Side-chain replacements in a minibinder against an MBL fold metallo-hydrolase

The binder covers a surface made of loops and short helical stretches on an MBL fold metallo-hydrolase from Chloroflexota. Acidic and basic side chains lie there among histidines, aromatic rings and small nonpolar patches, and the 84-residue binder meets them mainly with its second and third helices. All structures and binding changes described here are computed predictions, not measurements.

Target sequence: MEIMWLGHAAFRLRGRGQTIYIDPVEMEYCEAKAKHLFDSPEKADIILLTHHHTDHCNLDSFKRMRTPSTVIVGPQGCREKLPAVLHEVAPGDAVTIGGTTIRAVHAYNITRQRAPGTPFHPRGSGVGYVVTVDGQTVYHAGDTEPIPEMADIGGVDVALLPVDDQYTMSPEEAMQCAVTVKAKVVIPMHYFDTSLERVLEAARATPDVQVRAMTVGDVAKL

Starting binder sequence: SRLEEELREMAREFVDIISRIESPEFRAERRERFEREFREFLKRKGIKNPRARWELEDLFFEYLDNPGDEELLREIVEIIEKNQ

This is the structural model for those sequences.
């Protein structure tokens, strides 16, 4: 299986003749490196949307890789932003498409709030995804803090974890979550102002977890 | 305030337009166009940080889904004023 980072939270997975995008959004601050990847993108067999926020679910970006046969998967909140039928999922749901198994899992904030009593990501509004192709498993956490439900994920080959420490996890929290989900490899994502150096420093506390810091457009092979 | 009035007027106009569109496809396309229009509005207000514009876009769409939420409108105004 191949994993390409498209910037921010956007990834392309390829395996068994399928092309899968997760949160395909061309972010303005990645434009110089990401533009080619979004101008004439490979078309999607599957698009996974973690939640409705504009940096994860964006119709302008989404339309560029969609075809009439593309299967679109996401939580209810994405429905209003889409011109197409959504295969709606909630945490605990699973779907199999062309030999790809997709589990929706919890993703939410516990402490980080936009306003008192208003989490950035309320429980139930978004999901993470556990994607399995040919026995290789990739966990895309979506936008989340460390949450108890991560203990039930059951081990993954690669974890794609947010590290911005403002809306989602700190690098330190992300490394502990990598241990919790039993990830062999962590690909940090969703950085905003977080430096790679801080991520690498946090990884020293979890030496059994390999951090793979990608550059936009890089491809990792499992 | 004048900014509050501008935002209420934009919201009223959008809600009115959307209420007349039956096709989900055309509704989504009109919403996407409005997102671009609102992003340009924020740039004209002097908001240069793209992250602030993305946050404001999401908050304003929440307001469009909950018109009359004056607390949310006030929060949007405060964020705009902080980022000018």

As for E75K, the binder is predicted to bind worse than the starting design. Binder E75, on the fourth helix, packs against target R114 and forms a salt bridge with it. Lysine would set two positive charges together, a plausible cause, but the variant cannot be placed on the target reliably, so its contacts are uncertain. The glutamate stays.

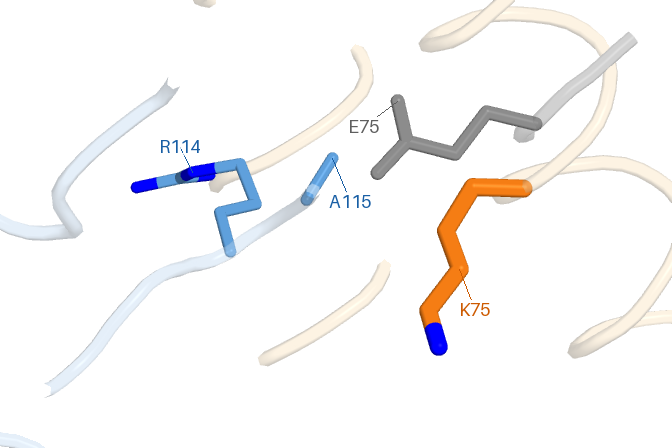
Close-up of E75K near target R114 and A115, with the old side chain in gray, the new one in orange and target residues in blue. Throughout, dashed lines are the polar contacts of just the one model drawn; a bond that most other predictions lack is treated as absent in the text.

Predicted affinity following E55T is maintained relative to the starting design. On the binder's third helix, glutamate only grazes target Y167, and threonine only grazes target R114. Exchanging such marginal contacts appears to matter little, and E55 is retained.

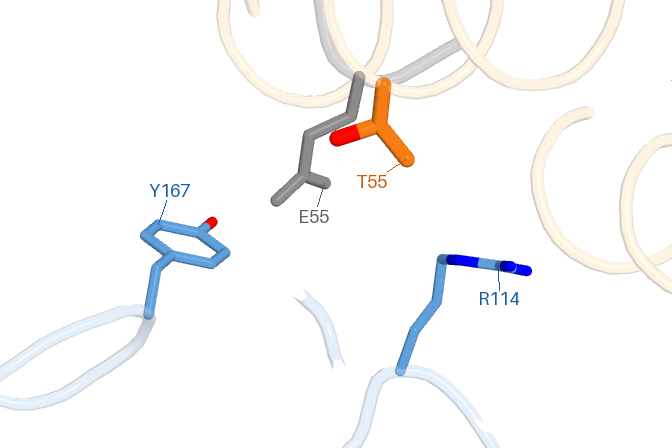
E55T with target R114 and Y167.

For the P24V variant, the modeled interface binds no differently. Proline, on the binder's second helix, brushes target P83, whereas valine brushes the neighboring L82. Neither packs substantially, and the starting design remains the reference.

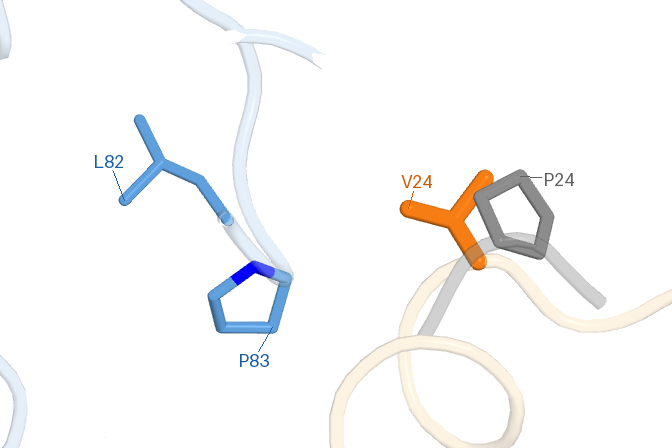
P24V with target L82 and P83.

Given W54V, the variant is expected to surpass the starting design in binding. Tryptophan on the third helix lies against target M27 and D55, while valine contacts target D55 and F192. Binder E35 and K43 also gain salt bridges to target K81 and E28, respectively, and binder P50 reaches target Y29. The compact side chain may let the helices settle more closely. This becomes the best design so far.

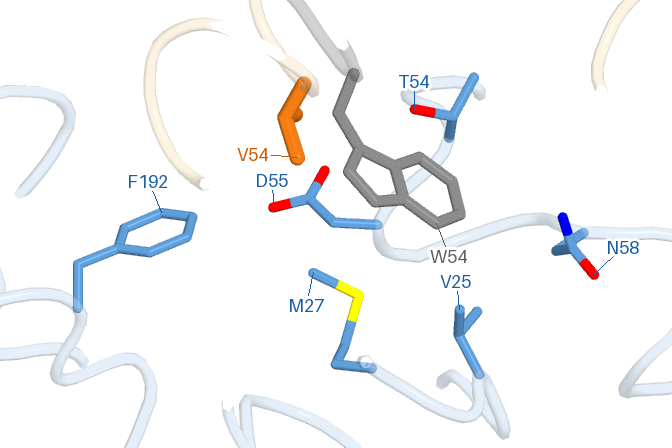
W54V with target M27, T54, D55 and F192.

The modeled complex suggests that E35L tightens binding greatly over the best design so far. This second-helix position gives up its new salt bridge with target K81 and packs against target T54, while binder R36 pairs with target D60. Leucine can cover threonine's methyl group without the cost of stripping water from a charge, which may explain the gain. The replacement is carried forward.

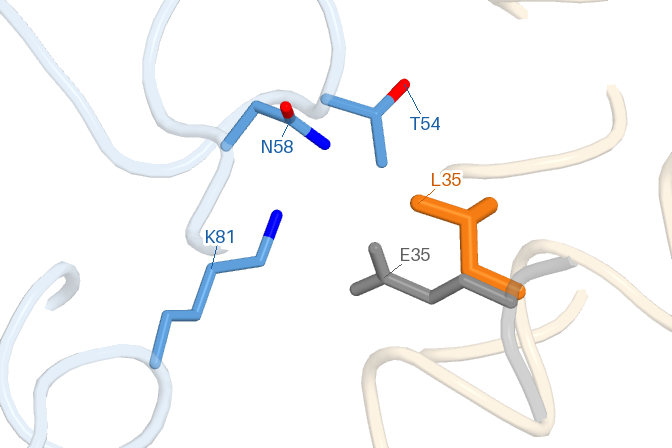
E35L with target T54, N58 and K81.

With E29R+E55D+D65E, the binder is predicted to hold the target much less firmly. Arginine at binder position 29 loses a faint contact with target L59. At binder position 55, aspartate keeps the hydrogen bond that glutamate now makes to target Y167 and adds packing, while position 65 remains close to the like-charged target E80. Binder E32 loses its hydrogen bond to target N58. The loss cannot be assigned to any one replacement, and none is kept.

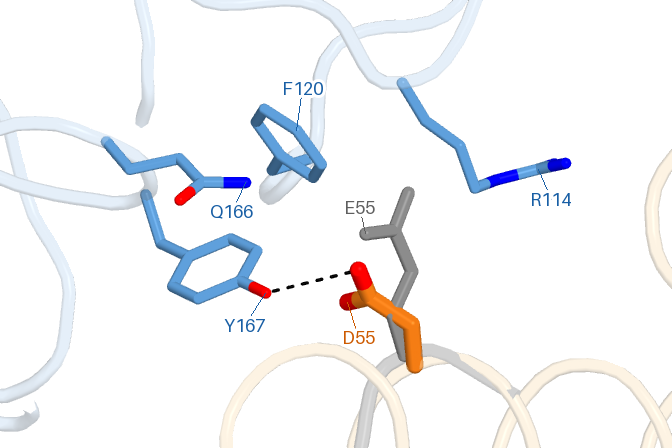
E55D with target R114, F120, Q166 and Y167.

As for R51I, the binder ends up with weaker predicted binding than the best design so far. Arginine on the third helix hydrogen-bonds to target Q166, forms a salt bridge with D193 and lies against Y167 and F192. Isoleucine keeps only the F192 contact, a ring that binder P50 and V54 no longer reach. The site seems to need arginine's length and polar tip, so R51 stays.

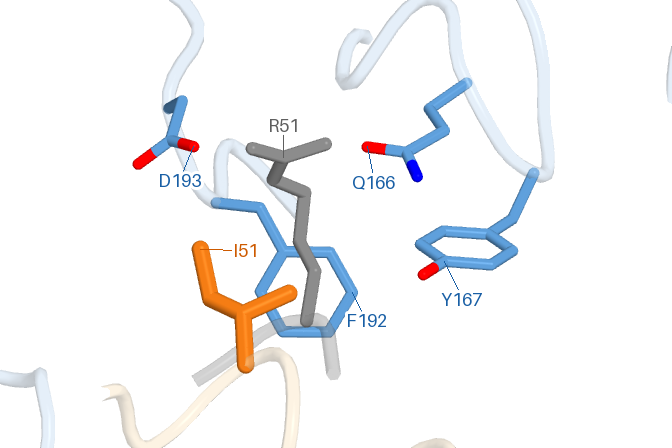
R51I with target Q166, Y167, F192 and D193.

Computed affinity following V54A decreases sharply against the best design so far. Valine rests on target D55 and F192, but alanine makes no lasting contact, and binder E32, P50 and E57 also lose interactions. Taken with the tryptophan result, this suggests a space that suits an intermediate size, too large for a methyl group to fill. Valine is kept.

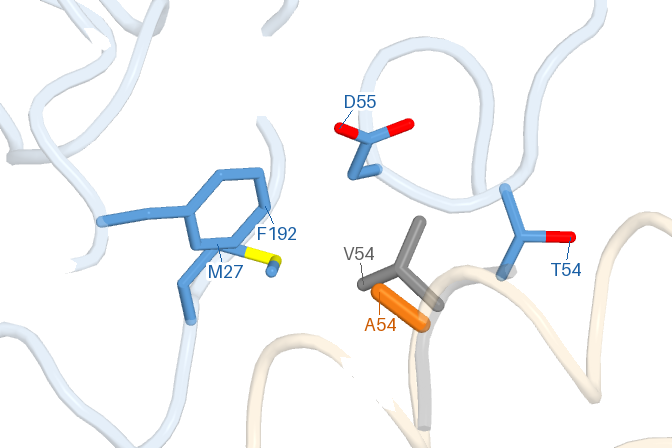
V54A with target M27, T54, D55 and F192.

For the A28E variant, the interface is predicted to bind far worse. Alanine on the binder's second helix sits lightly against target L59, E80, K81 and L82. Glutamate packs more extensively and hydrogen-bonds to the target L82 backbone, yet binder E32 loses its bond to target N58. Crowding a charge into this partly nonpolar spot probably costs more than the added contacts return. Alanine stays.

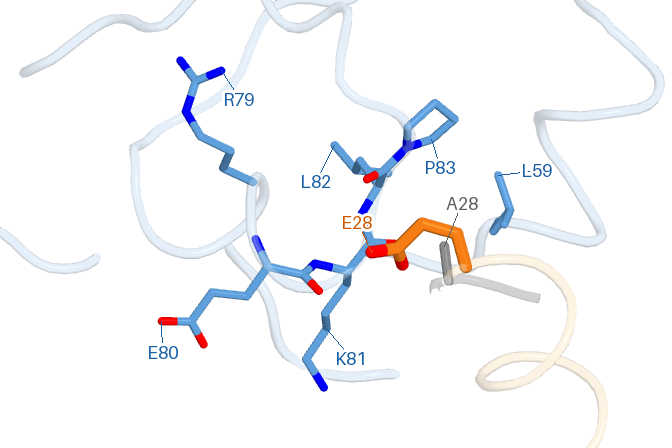
A28E with target L59, E80, K81, L82 and P83.

Given L72Y, the variant is expected to roughly equal the best design so far. Either side chain on the fourth helix only skims target R114. Elsewhere, binder E62 loses its salt bridge to R114, binder R31 packs against target E80, and binder D65 is no longer near that like charge. These shifts may offset one another, and the replacement is not adopted.

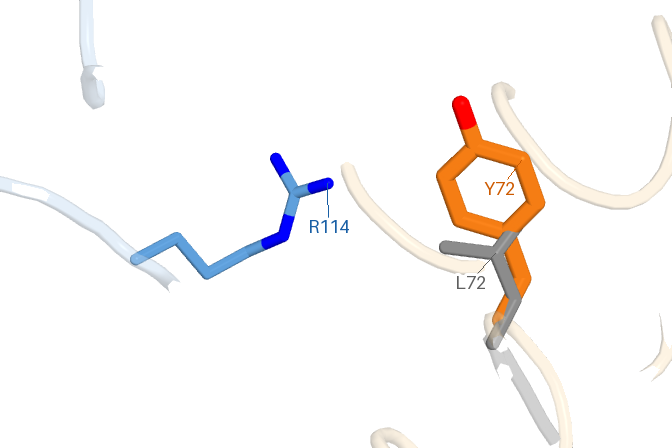
L72Y with target R114.

The modeled complex suggests that R53L+E62L+L72R loosens binding greatly. Binder R53 loses its salt bridge to target E28, binder E62 loses its own to target R114, and none of the new side chains engages the target consistently. Because the E62 bridge also disappears with L72Y at no evident net cost, R53 is a reasonable suspect, although no variant isolates it. All are discarded.

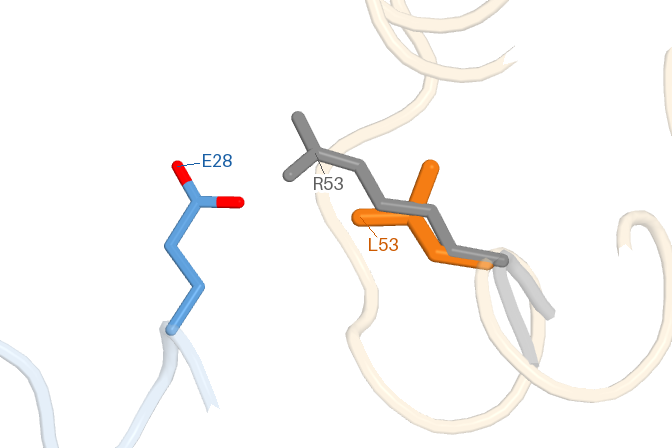
R53L with target E28.

With F61D, the binder is predicted to hold the target more firmly than the best design so far. Phenylalanine on the third helix has no stable contact, whereas aspartate forms a salt bridge with target K81. Binder R51 also gains bonds to target D164 and T194, though binder L35 slips off target T54. A small polar residue may suit these polar surroundings better than an unengaged ring. The replacement is carried forward.

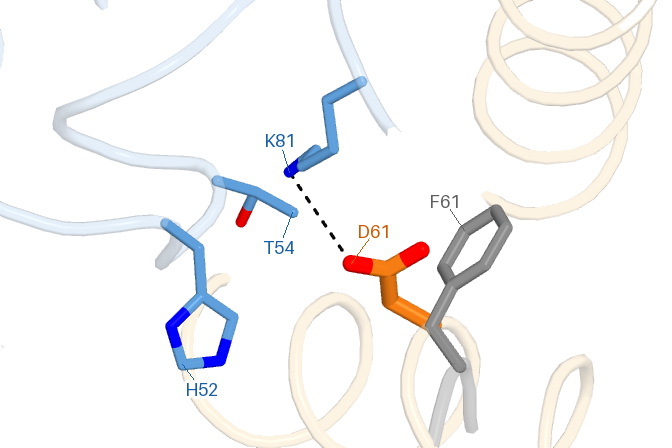
F61D with target H52, T54 and K81.

As for R30L+D58N+L59N, predicted binding improves on the best design so far. Binder position 30 has no persistent contact before or after, and position 59 goes from packing against target R114 to grazing it. Asparagine at binder position 58 preserves the packing on target H53 and the hydrogen bonds to T54, while removing a negative charge beside target D55. Binder L35 also returns to target T54. Relief of repulsion is an attractive explanation, but the replacements are tested only together, and all are carried forward.

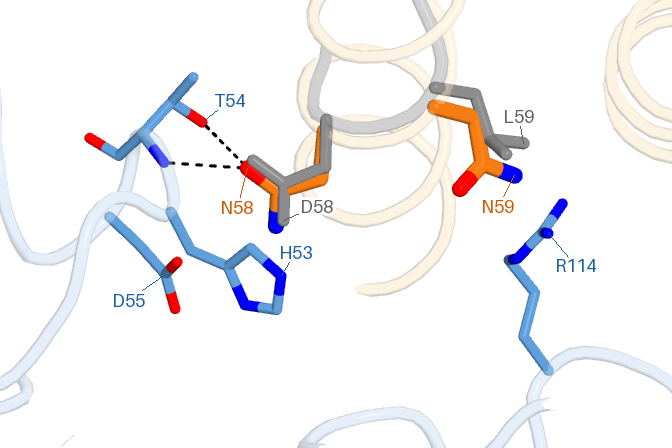
D58N and L59N with target H53, T54, D55 and R114.

Predicted affinity following E62Q is maintained relative to the best design so far. By now binder E62 makes only glancing contact with target R114, as does glutamine, so removing the charge presumably sacrifices little. The glutamate is retained.

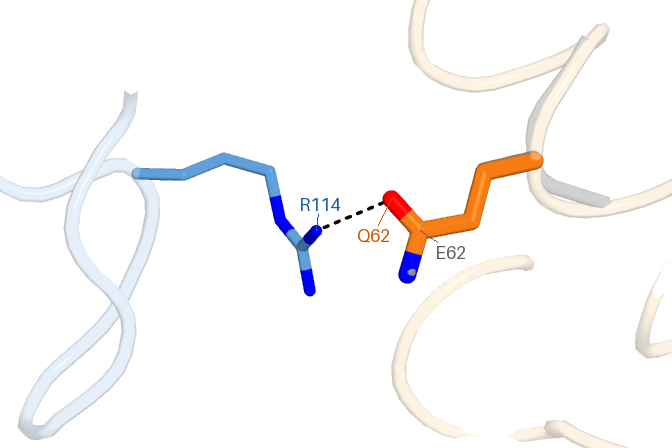
E62Q with target R114.

For the E25W variant, the modeled interface binds about as well as before. Both side chains on the second helix lie against target P83, while binder A28 and E57 lose packing on target L82 and T54, respectively. The large ring brings no apparent net benefit and is not adopted.

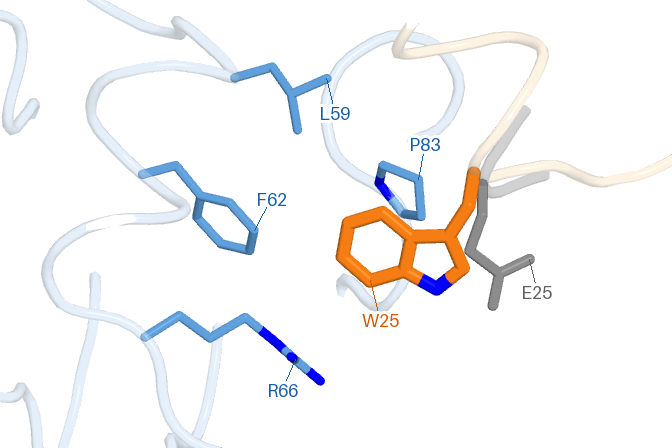
E25W with target L59, F62, R66 and P83.

Given D61T, the variant is expected to match the best design so far. Threonine gives up the salt bridge to target K81 and only brushes target T54, while binder R31 shifts from K81 to a salt bridge with target E80. The earlier gain at position 61 may therefore owe more to replacing phenylalanine with a small polar residue than to a particular ion pair. Aspartate stays.

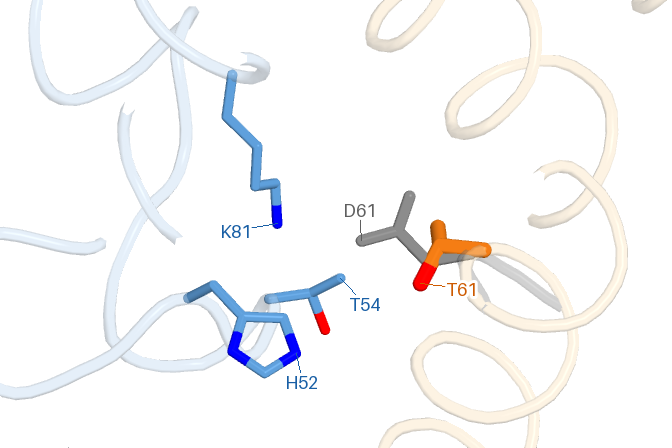
D61T with target H52, T54 and K81.

The best design overall carries R30L+E35L+W54V+D58N+L59N+F61D. Its modeled interface is confident, and it is predicted to bind far better than the starting design.

Final binder sequence: SRLEEELREMAREFVDIISRIESPEFRAELRERFLREFREFLKRKGIKNPRARVELENNFDEYLDNPGDEELLREIVEIIEKNQ

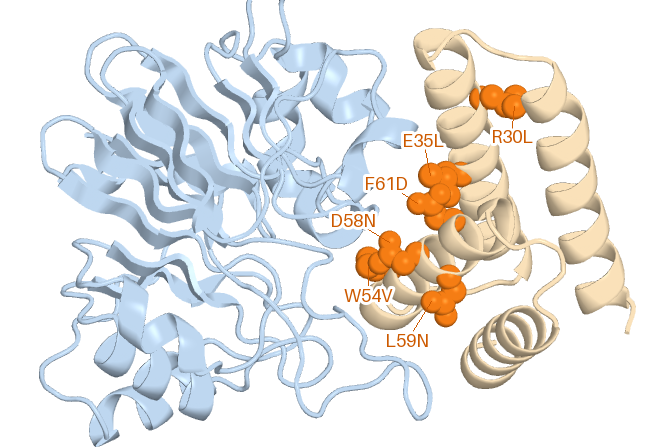
The whole final complex, with the target in pale blue, the binder in pale orange and the side chains that differ from the start as orange spheres.

On this target, the predictions favor side chains closely matched to the available space. Binder position 54 does best with valine against target D55 and F192, position 35 with leucine against target T54, and position 28 with alanine beside target K81 and L82. Binder R51 supplies a long, positive anchor among target D164, Q166, Y167 and D193. A small polar residue suits binder position 61, and an acid at position 75 complements target R114. Support is less direct for binder N58, a neutral hydrogen-bonding partner for target T54, and for binder R53 opposite target E28, since both are tested only in combinations.

Binder positions 24, 25, 55, 62 and 72 tolerate the single replacements tried. The predictions disfavor tryptophan or alanine at binder position 54, glutamate at 28, isoleucine at 51, phenylalanine at 61 and lysine at 75. Added contacts or salt bridges do not by themselves guarantee better predicted binding.